A tryptophan lies between two prolines on a helical stretch of our target, a putative endoribonuclease L-PSP protein. Together with a nearby leucine, these rings make a nonpolar patch, bordered on one side by arginines and aspartates.

Target sequence: MARRLISSGSAFESAIGYSRAVVSGDWVFVSGCTGYDYAANTLPTGVVDQAEQCLRNIAAALTEANASVDDVVRVRYILPDRRDFPLVWPVLRRWFAAARPAATMMQAGLLEEAMKIEVEVMARKREGGAGGEAGEKMSDASEADVVNL

Starting design, a helical minibinder of 94 residues: MSVEEIEKLAEKLAEKLEELLEALDKGEIDIDDFIYKVGMNAVLLFGDGYQEIYSKYIDKLKEFDDDSDIEEIREVLEEFIEELEEKAIENALQ

A model of the two together, with the target as the first chain:
């Protein structure tokens, strides 16, 4: 299978030798995206705004690969402070409502102290180019489930 | 959602947060685990639409440590629940 390298405007790509995404057959592997807003040349201060921007950056890379967020099958969320995870939960749910990918959530340090979340995804393009039917509705958690957290 | 349903959600959140505060007071969980669980329970019960309130109170709670006065923490939790309830009722009446 031929590999295609997708680049973005990030200075780190040329400096350390990585791609924004790699397309291999039907698969798209997107490098971890932080919340950096390249259009504004800023990093939002809050984790919710950073999470929104992470997903916008991922969606842009997927679009360039002829895929969409609805094609995502695997996601990893990396947060230095686990106390921030409930704050981003609704953002993540909204973006992945259709794809419902297999997920890992972990607490780990990121390269810059101001970075509060980094997200990486793997997507698989669907035959025929159409996104699948909308994923199953996310069921509401029962009142009992809140005790287990 | 009716005002009565909102009031019951607030009572349920208050019960859950008091259980967590008691666990913190007994040393069964530490302050970081407490804050994490407060946020998870709040978002699970009240859902989307309250992110500014969640962020405000999670930031306030981050000011505490394991040596903090439990009653000061309780006051913040009471404010959190009250603000969530008031906003939800305001939304329901529009």
């Amino acid at each position: 299978m031929a590999r295609r390298l997708i680049s973005s405007g990030s200075a780190f790509e040329s400096a350390i030798g990585y791609s924004r995404a790699v397309v291999s057959g039907d698969w798209v592997f997107v490098s971890g995206c932080t919340g950096y807003d390249y259009a504004a040349n800023t990093l939002p201060t809050g984790v919710v705004d950073q999470a929104e921007q992470c997903l916008r950056n991922i969606a842009a890379a997927l679009t360039e690969a002829n895929a969409s967020v609805d094609d995502v099958v695997r996601v990893r969320y990396i947060l230095p402070d686990r106390r921030d995870f409930p704050l981003v939960w609704p953002v993540l749910r909204r973006w992945f409502a259709a794809a419902r990918p297999a997920a890992t959530m972990m607490q780990a340090g990121l390269l810059e102290e101001a970075m509060k979340i980094e997200v990486e995804v793997m997507a698989r393009k669907r035959e025929g180019g159409a996104g699948g039917e909308a994923g199953e509705k996310m069921s509401d958690a029962s009142e009992a489930d809140v005790v287990n957290l | 959602m009716s005002v009565e349903e909102i009031e019951k959600l607030a009572e349920k959140l208050a019960e859950k947060l008091e259980e967590l505060l008691e666990a913190l007071d007994k040393g069964e969980i530490d302050i970081d685990d407490f804050i994490y669980k407060v946020g998870m329970n709040a978002v699970l019960l009240f859902g989307d639409g309250y992110q500014e309130i969640y962020s405000k109170y999670i930031d306030k709670l981050k000011e505490f440590d394991d040596d903090s006065d439990i009653e000061e923490i309780r006051e913040v939790l009471e404010e959190f629940i009250e603000e969530l309830e008031e906003k939800a009722i305001e939304n329901a009446l529009q």

The binder's second helix makes most of the starting contacts. Its M40 and V43 rest against that tryptophan, target W89, and against P86, while its D32 and D33 form salt bridges with target R83 and R82. The third helix adds contacts through Q51, I58 and K62. Every structure and binding outcome here is computed, with no experimental measurement behind it.

## Round 1: Q51V and I58L

The prediction for Q51V with I58L is essentially unaltered binding, so the starting design remains the current lead.

Both positions are in the binder's third helix. Q51 hydrogen bonds to the backbone of target L87 and leans on P90. Valine keeps the P90 contact but has no amide to make the bond. At 58, leucine meets target L87 just as isoleucine does, and binder S55 now touches L87 too. The gain may offset the loss, or neither may matter much.

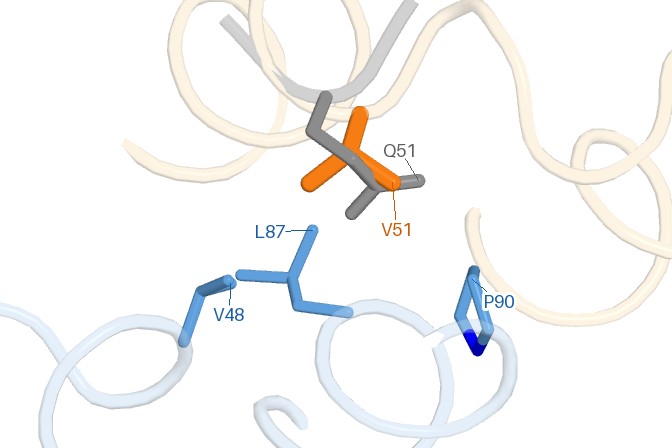
Q51V near target V48, L87 and P90, with the old side chain in gray, the new one in orange and target residues in blue. Throughout, dashed lines are the polar contacts of just the one model drawn; the text goes by what most predictions agree on, which may be fewer bonds.

## Round 2: K37E and I58Q

When K37E and I58Q are introduced into the current lead, predicted binding is weakened, and both are dropped.

In the lead, K37 on the second helix lies against target L149, and I58 against target L87. The variant cannot be placed reliably on the target, so its contacts are unknown. A polar glutamine is plausibly a poor partner for leucine, and glutamate offers less hydrocarbon than lysine while reversing the charge. Either substitution could be responsible.

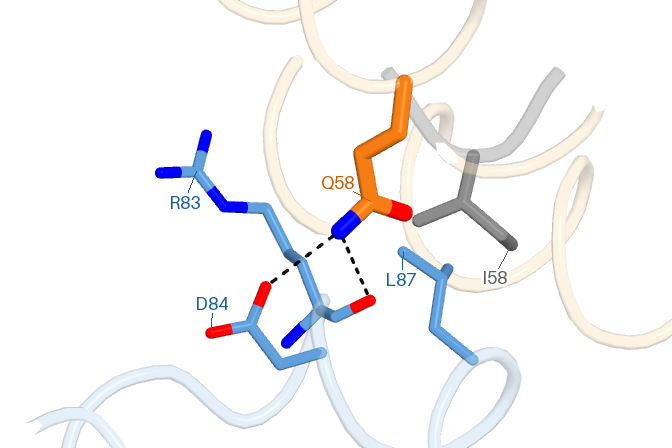
I58Q, shown with target R83, D84 and L87.

## Round 3: D32E and G39F

The pairing of D32E and G39F is worth a look, because it severely impairs modelled binding. Neither is kept.

Both sit in the second helix, where D32 pairs with target R83 and G39 only grazes target P86. No trustworthy bound arrangement emerges for the variant. Glutamate preserves the charge at 32 with a longer reach, whereas phenylalanine puts a large ring where there was only a hydrogen. Crowding at 39 is a reasonable suspicion, though this round cannot separate the two.

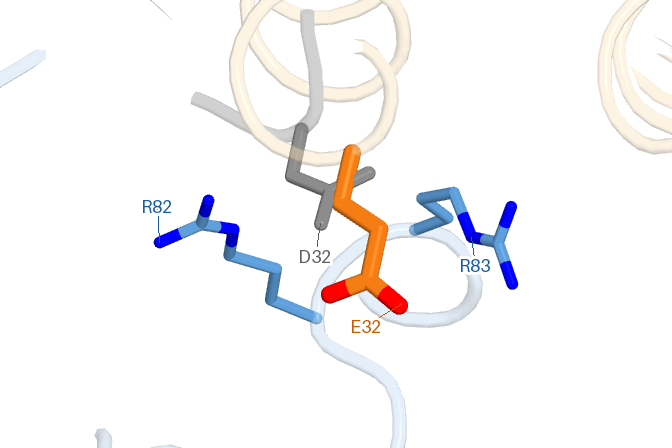
D32E beside target R82 and R83.

## Round 4: M40F

Against the current lead, the M40F variant ties on predicted affinity, and methionine stays.

From the second helix, the flexible M40 reaches target F85, P86, W89 and L149. The rigid phenylalanine retains only W89. Elsewhere, binder Y36 picks up target R83, Q51 picks up V48, and Y54 picks up L87. The interface seems to accommodate the ring by trading some contacts for others.

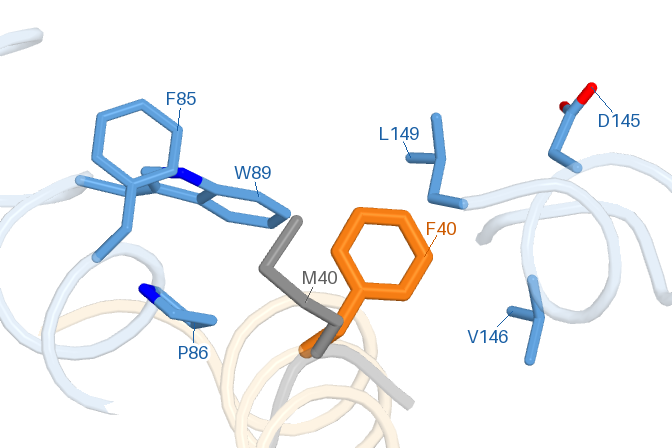
M40F among target F85, P86, W89, D145, V146 and L149.

## Round 5: L24H and L45R

The computed affinity of the variant with L24H and L45R comes out ahead of the current lead. It becomes the new lead, carrying both forward.

Position 24 is in the first helix and 45 in the second, and neither holds a consistent target contact before or after. Binder Q51 even loses its contact with target P90. The contacts do not explain this gain, and neither substitution can be credited alone.

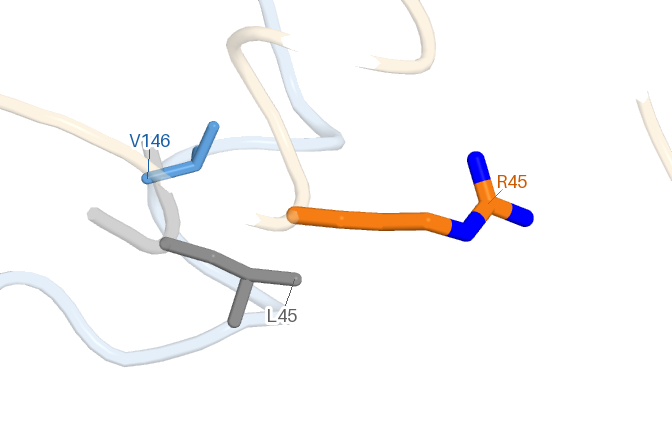
L45R, shown with target V146.

## Round 6: G39E

The prediction for G39E is greatly impaired binding, so the lead keeps its glycine.

G39 sits at the very edge of contact with target P86, and with glutamate there the binder finds no dependable placement. This time position 39 is changed alone. The likely problem is a long, charged side chain forced into a narrow, largely nonpolar gap, which would fit the suspicion of crowding by phenylalanine in round 3.

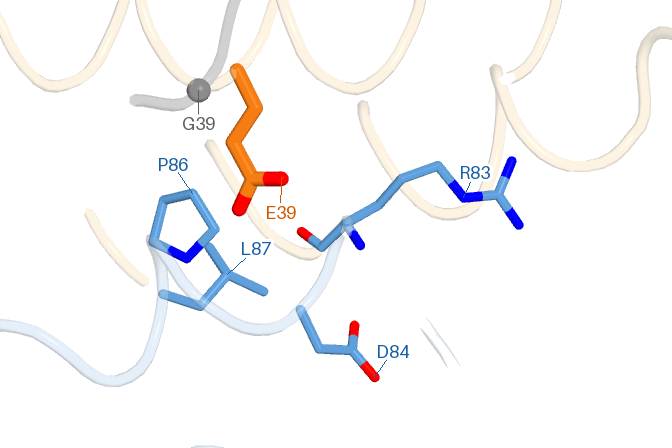
G39E with target R83, D84, P86 and L87.

## Round 7: D33Q

When D33Q is introduced into the current lead, expected binding is left essentially unchanged. The substitution is not adopted.

D33, on the second helix, lies against target R82 and forms a salt bridge with it. Neutral glutamine gives up the charge pairing and only brushes the arginine. This bridge appears to contribute little, as often happens when water competes for both partners.

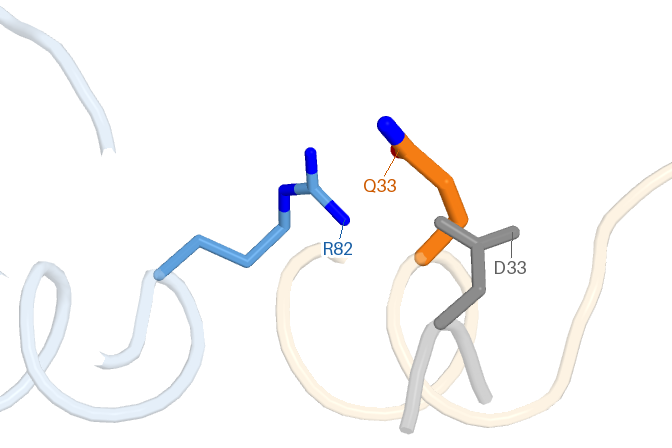
D33Q next to target R82.

## Round 8: Q51K

Q51K deserves a look, because it impairs predicted binding. The lead retains Q51.

The glutamine's hydrogen bond to the backbone of target L87 disappears, and lysine finds no lasting contact in its place. Binder Y36 also loses touch with target R82. Since the valine variant in round 1 gives up the same bond without a net penalty, the bond alone is probably not the explanation. A positive charge may be ill suited to the nonpolar surface around target V48, L87 and P90.

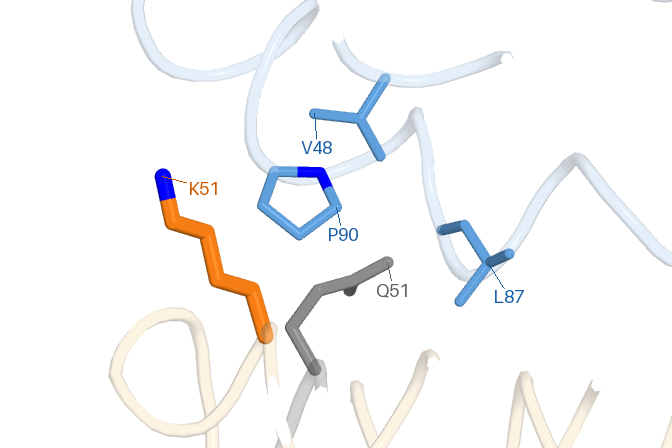
Q51K with target V48, L87 and P90.

## Round 9: M40I

Against the current lead, the M40I variant ties on modelled affinity and is set aside.

In this lead, M40 contacts target F85 and P86. Isoleucine instead meets P86, W89 and L149, while binder Y36 gains target P86 and Q51 regains P90. The position evidently accepts differently shaped hydrophobic side chains, and a longer list of contacts need not mean a better design.

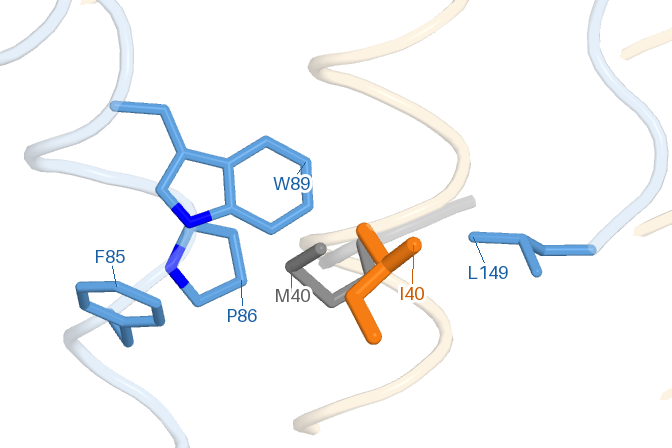
M40I among target F85, P86, W89 and L149.

## Round 10: G39A

The predicted affinity of the G39A variant, set against the current lead, comes out ahead. A39 joins H24 and R45 in the new lead.

Alanine's methyl group turns a glancing approach to target P86 into real packing. Binder Y36 also gains P86, and V43 gains P90. Some contacts go: binder M40 leaves target F85, D48 loses a salt bridge to R93, and Q51 loses its bond to the L87 backbone. Taken with the glutamate and phenylalanine variants, this suggests a gap with room for a methyl and little more. Alanine also favors a helix more than glycine does, which may help.

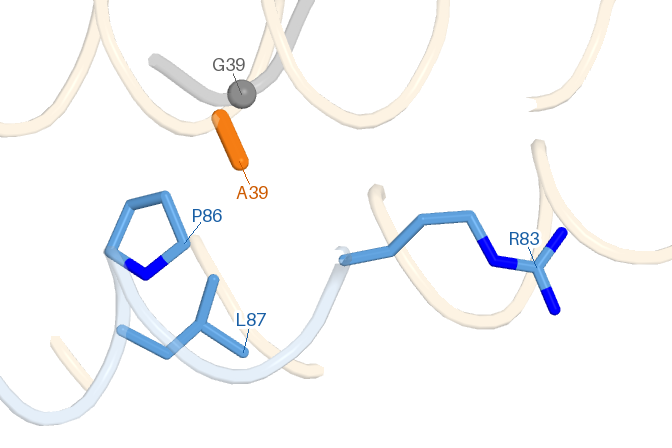
G39A beside target R83, P86 and L87.

## Round 11: M40A

The prediction for M40A is greatly improved binding, and the substitution is carried into the lead.

M40 at this point touches target P86, W89 and L149. Alanine keeps P86 and W89 and lets go of L149, so added contacts do not account for the gain. Phenylalanine and isoleucine, both bulky, only match methionine in earlier leads. One reading is that a small side chain lets the second helix settle more comfortably against the target's rings. M40A is tried only with A39 present, so its benefit may depend on that neighbor.

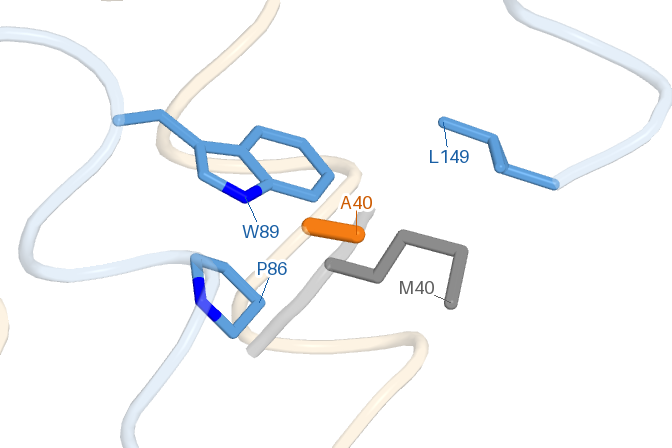
M40A with target P86, W89 and L149.

## Round 12: Q51E

When Q51E is introduced into the current lead, computed binding stays about the same, and the lead is unchanged.

Q51 now rests against target V48. Glutamate keeps that contact and adds P90, while binder D48 recovers its salt bridge with target R93, all without a clear benefit. As glutamate is tolerated here and lysine is not in an earlier lead, the trouble in round 8 may lie in the sign of the charge or in lysine's length.

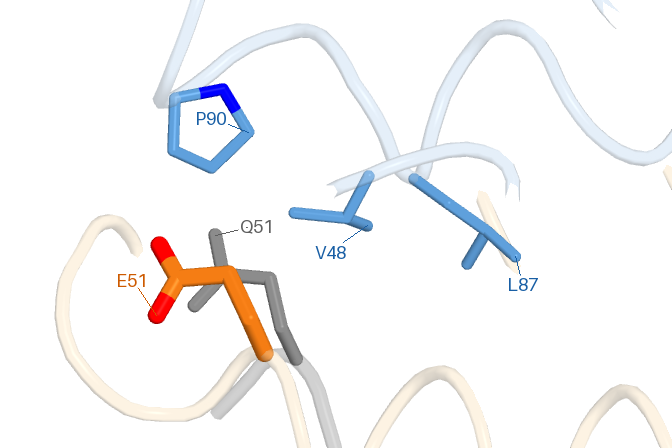
Q51E near target V48, L87 and P90.

## Round 13: A88G

A88G is worth a look, because it doesn't move predicted binding. The lead keeps its alanine.

Binder position 88 lies in the fourth helix, and neither residue there engages the target in any sustained way. Glycine tends to loosen a helix, but any such effect this far from the interface does not show in the outcome.

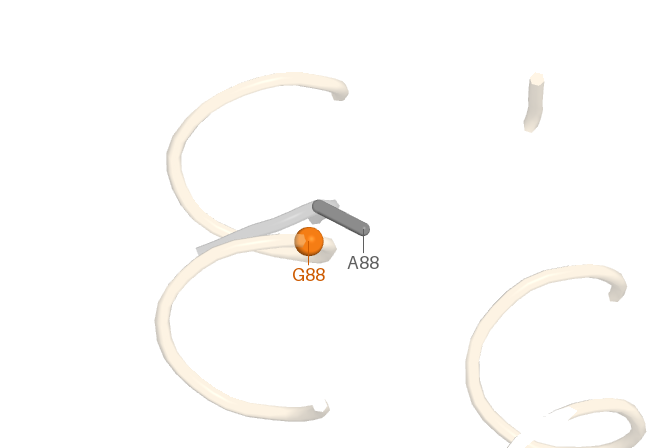
A88G on the binder, with no target residue near enough to be drawn.

## Round 14: D48P and K62R

Against the current lead, the variant with D48P and K62R loses heavily on predicted affinity. Both are discarded.

D48, in the loop between the second and third helices, sits against target P90, and proline all but loses that contact. K62 bridges target D81 and D84 while lying along R83. Arginine preserves both salt bridges but brings its positive charge close to that of R83. Repulsion there, a loop distorted by proline's restricted backbone, or both could explain the drop.

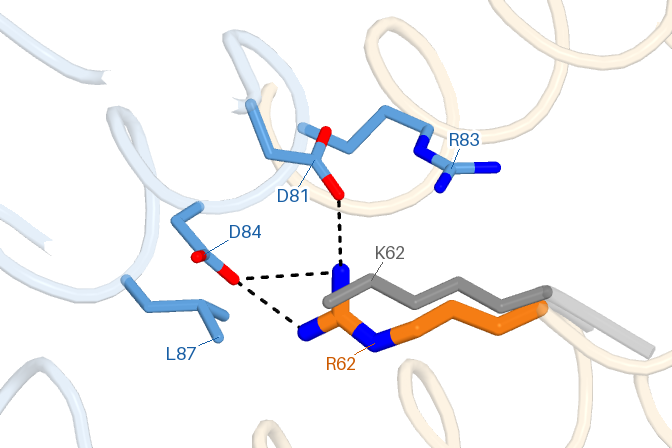
K62R with target D81, R83, D84 and L87.

## Round 15: D67N

The modelled affinity of the D67N variant comes out even with the current lead, so D67 stays.

This binder loop position has no stable contact with the target as either aspartate or asparagine. Removing a negative charge away from the interface, with little change in shape, appears to make no difference.

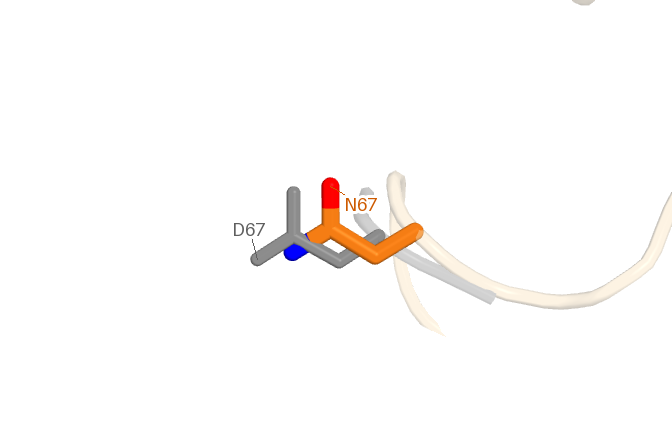
D67N on the binder, with no target residue within drawing range.

## The final design

The best design overall is the lead from round 11, which carries L24H, G39A, M40A and L45R. It is predicted to bind far better than the start, and its interface is modelled with confidence.

Final sequence: MSVEEIEKLAEKLAEKLEELLEAHDKGEIDIDDFIYKVAANAVLRFGDGYQEIYSKYIDKLKEFDDDSDIEEIREVLEEFIEELEEKAIENALQ

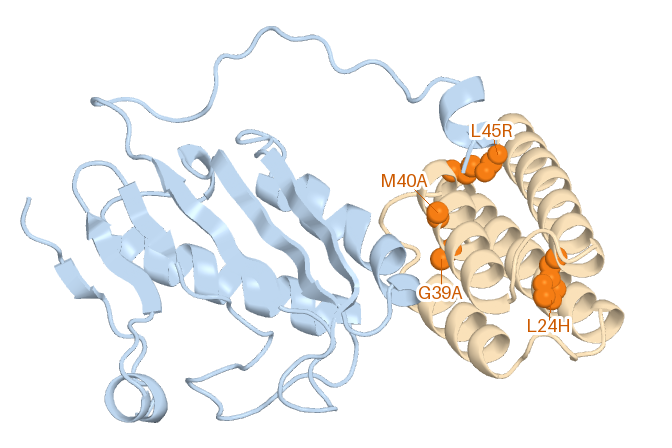
The whole final complex, with the target in pale blue, the binder in pale orange and the side chains that differ from the start as orange spheres.

## What this target wants

The predictions favor a helix that presents small nonpolar side chains to target P86 and W89. Alanine is the best residue tried at binder positions 39 and 40. Larger residues surround that pair: Y36 on target R83 and P86, V43 on P86, W89 and P90, L44 on W89 and L149, and I58 on L87. Of these, only 58 is varied, and it appears to accept leucine.

At the charged edge, the favored design pairs binder D32 with target R83 and binder K62 with target D81 and D84, while the bridge from D33 to target R82 looks dispensable. H24 and R45 are favored as a pair, for reasons the contacts do not reveal.

The predictions argue against a large or charged residue at 39 and against lysine at 51, and they prefer alanine to methionine's bulk at 40. They also disfavor K37E with I58Q, and D48P with K62R, although the blame within each pair is unresolved.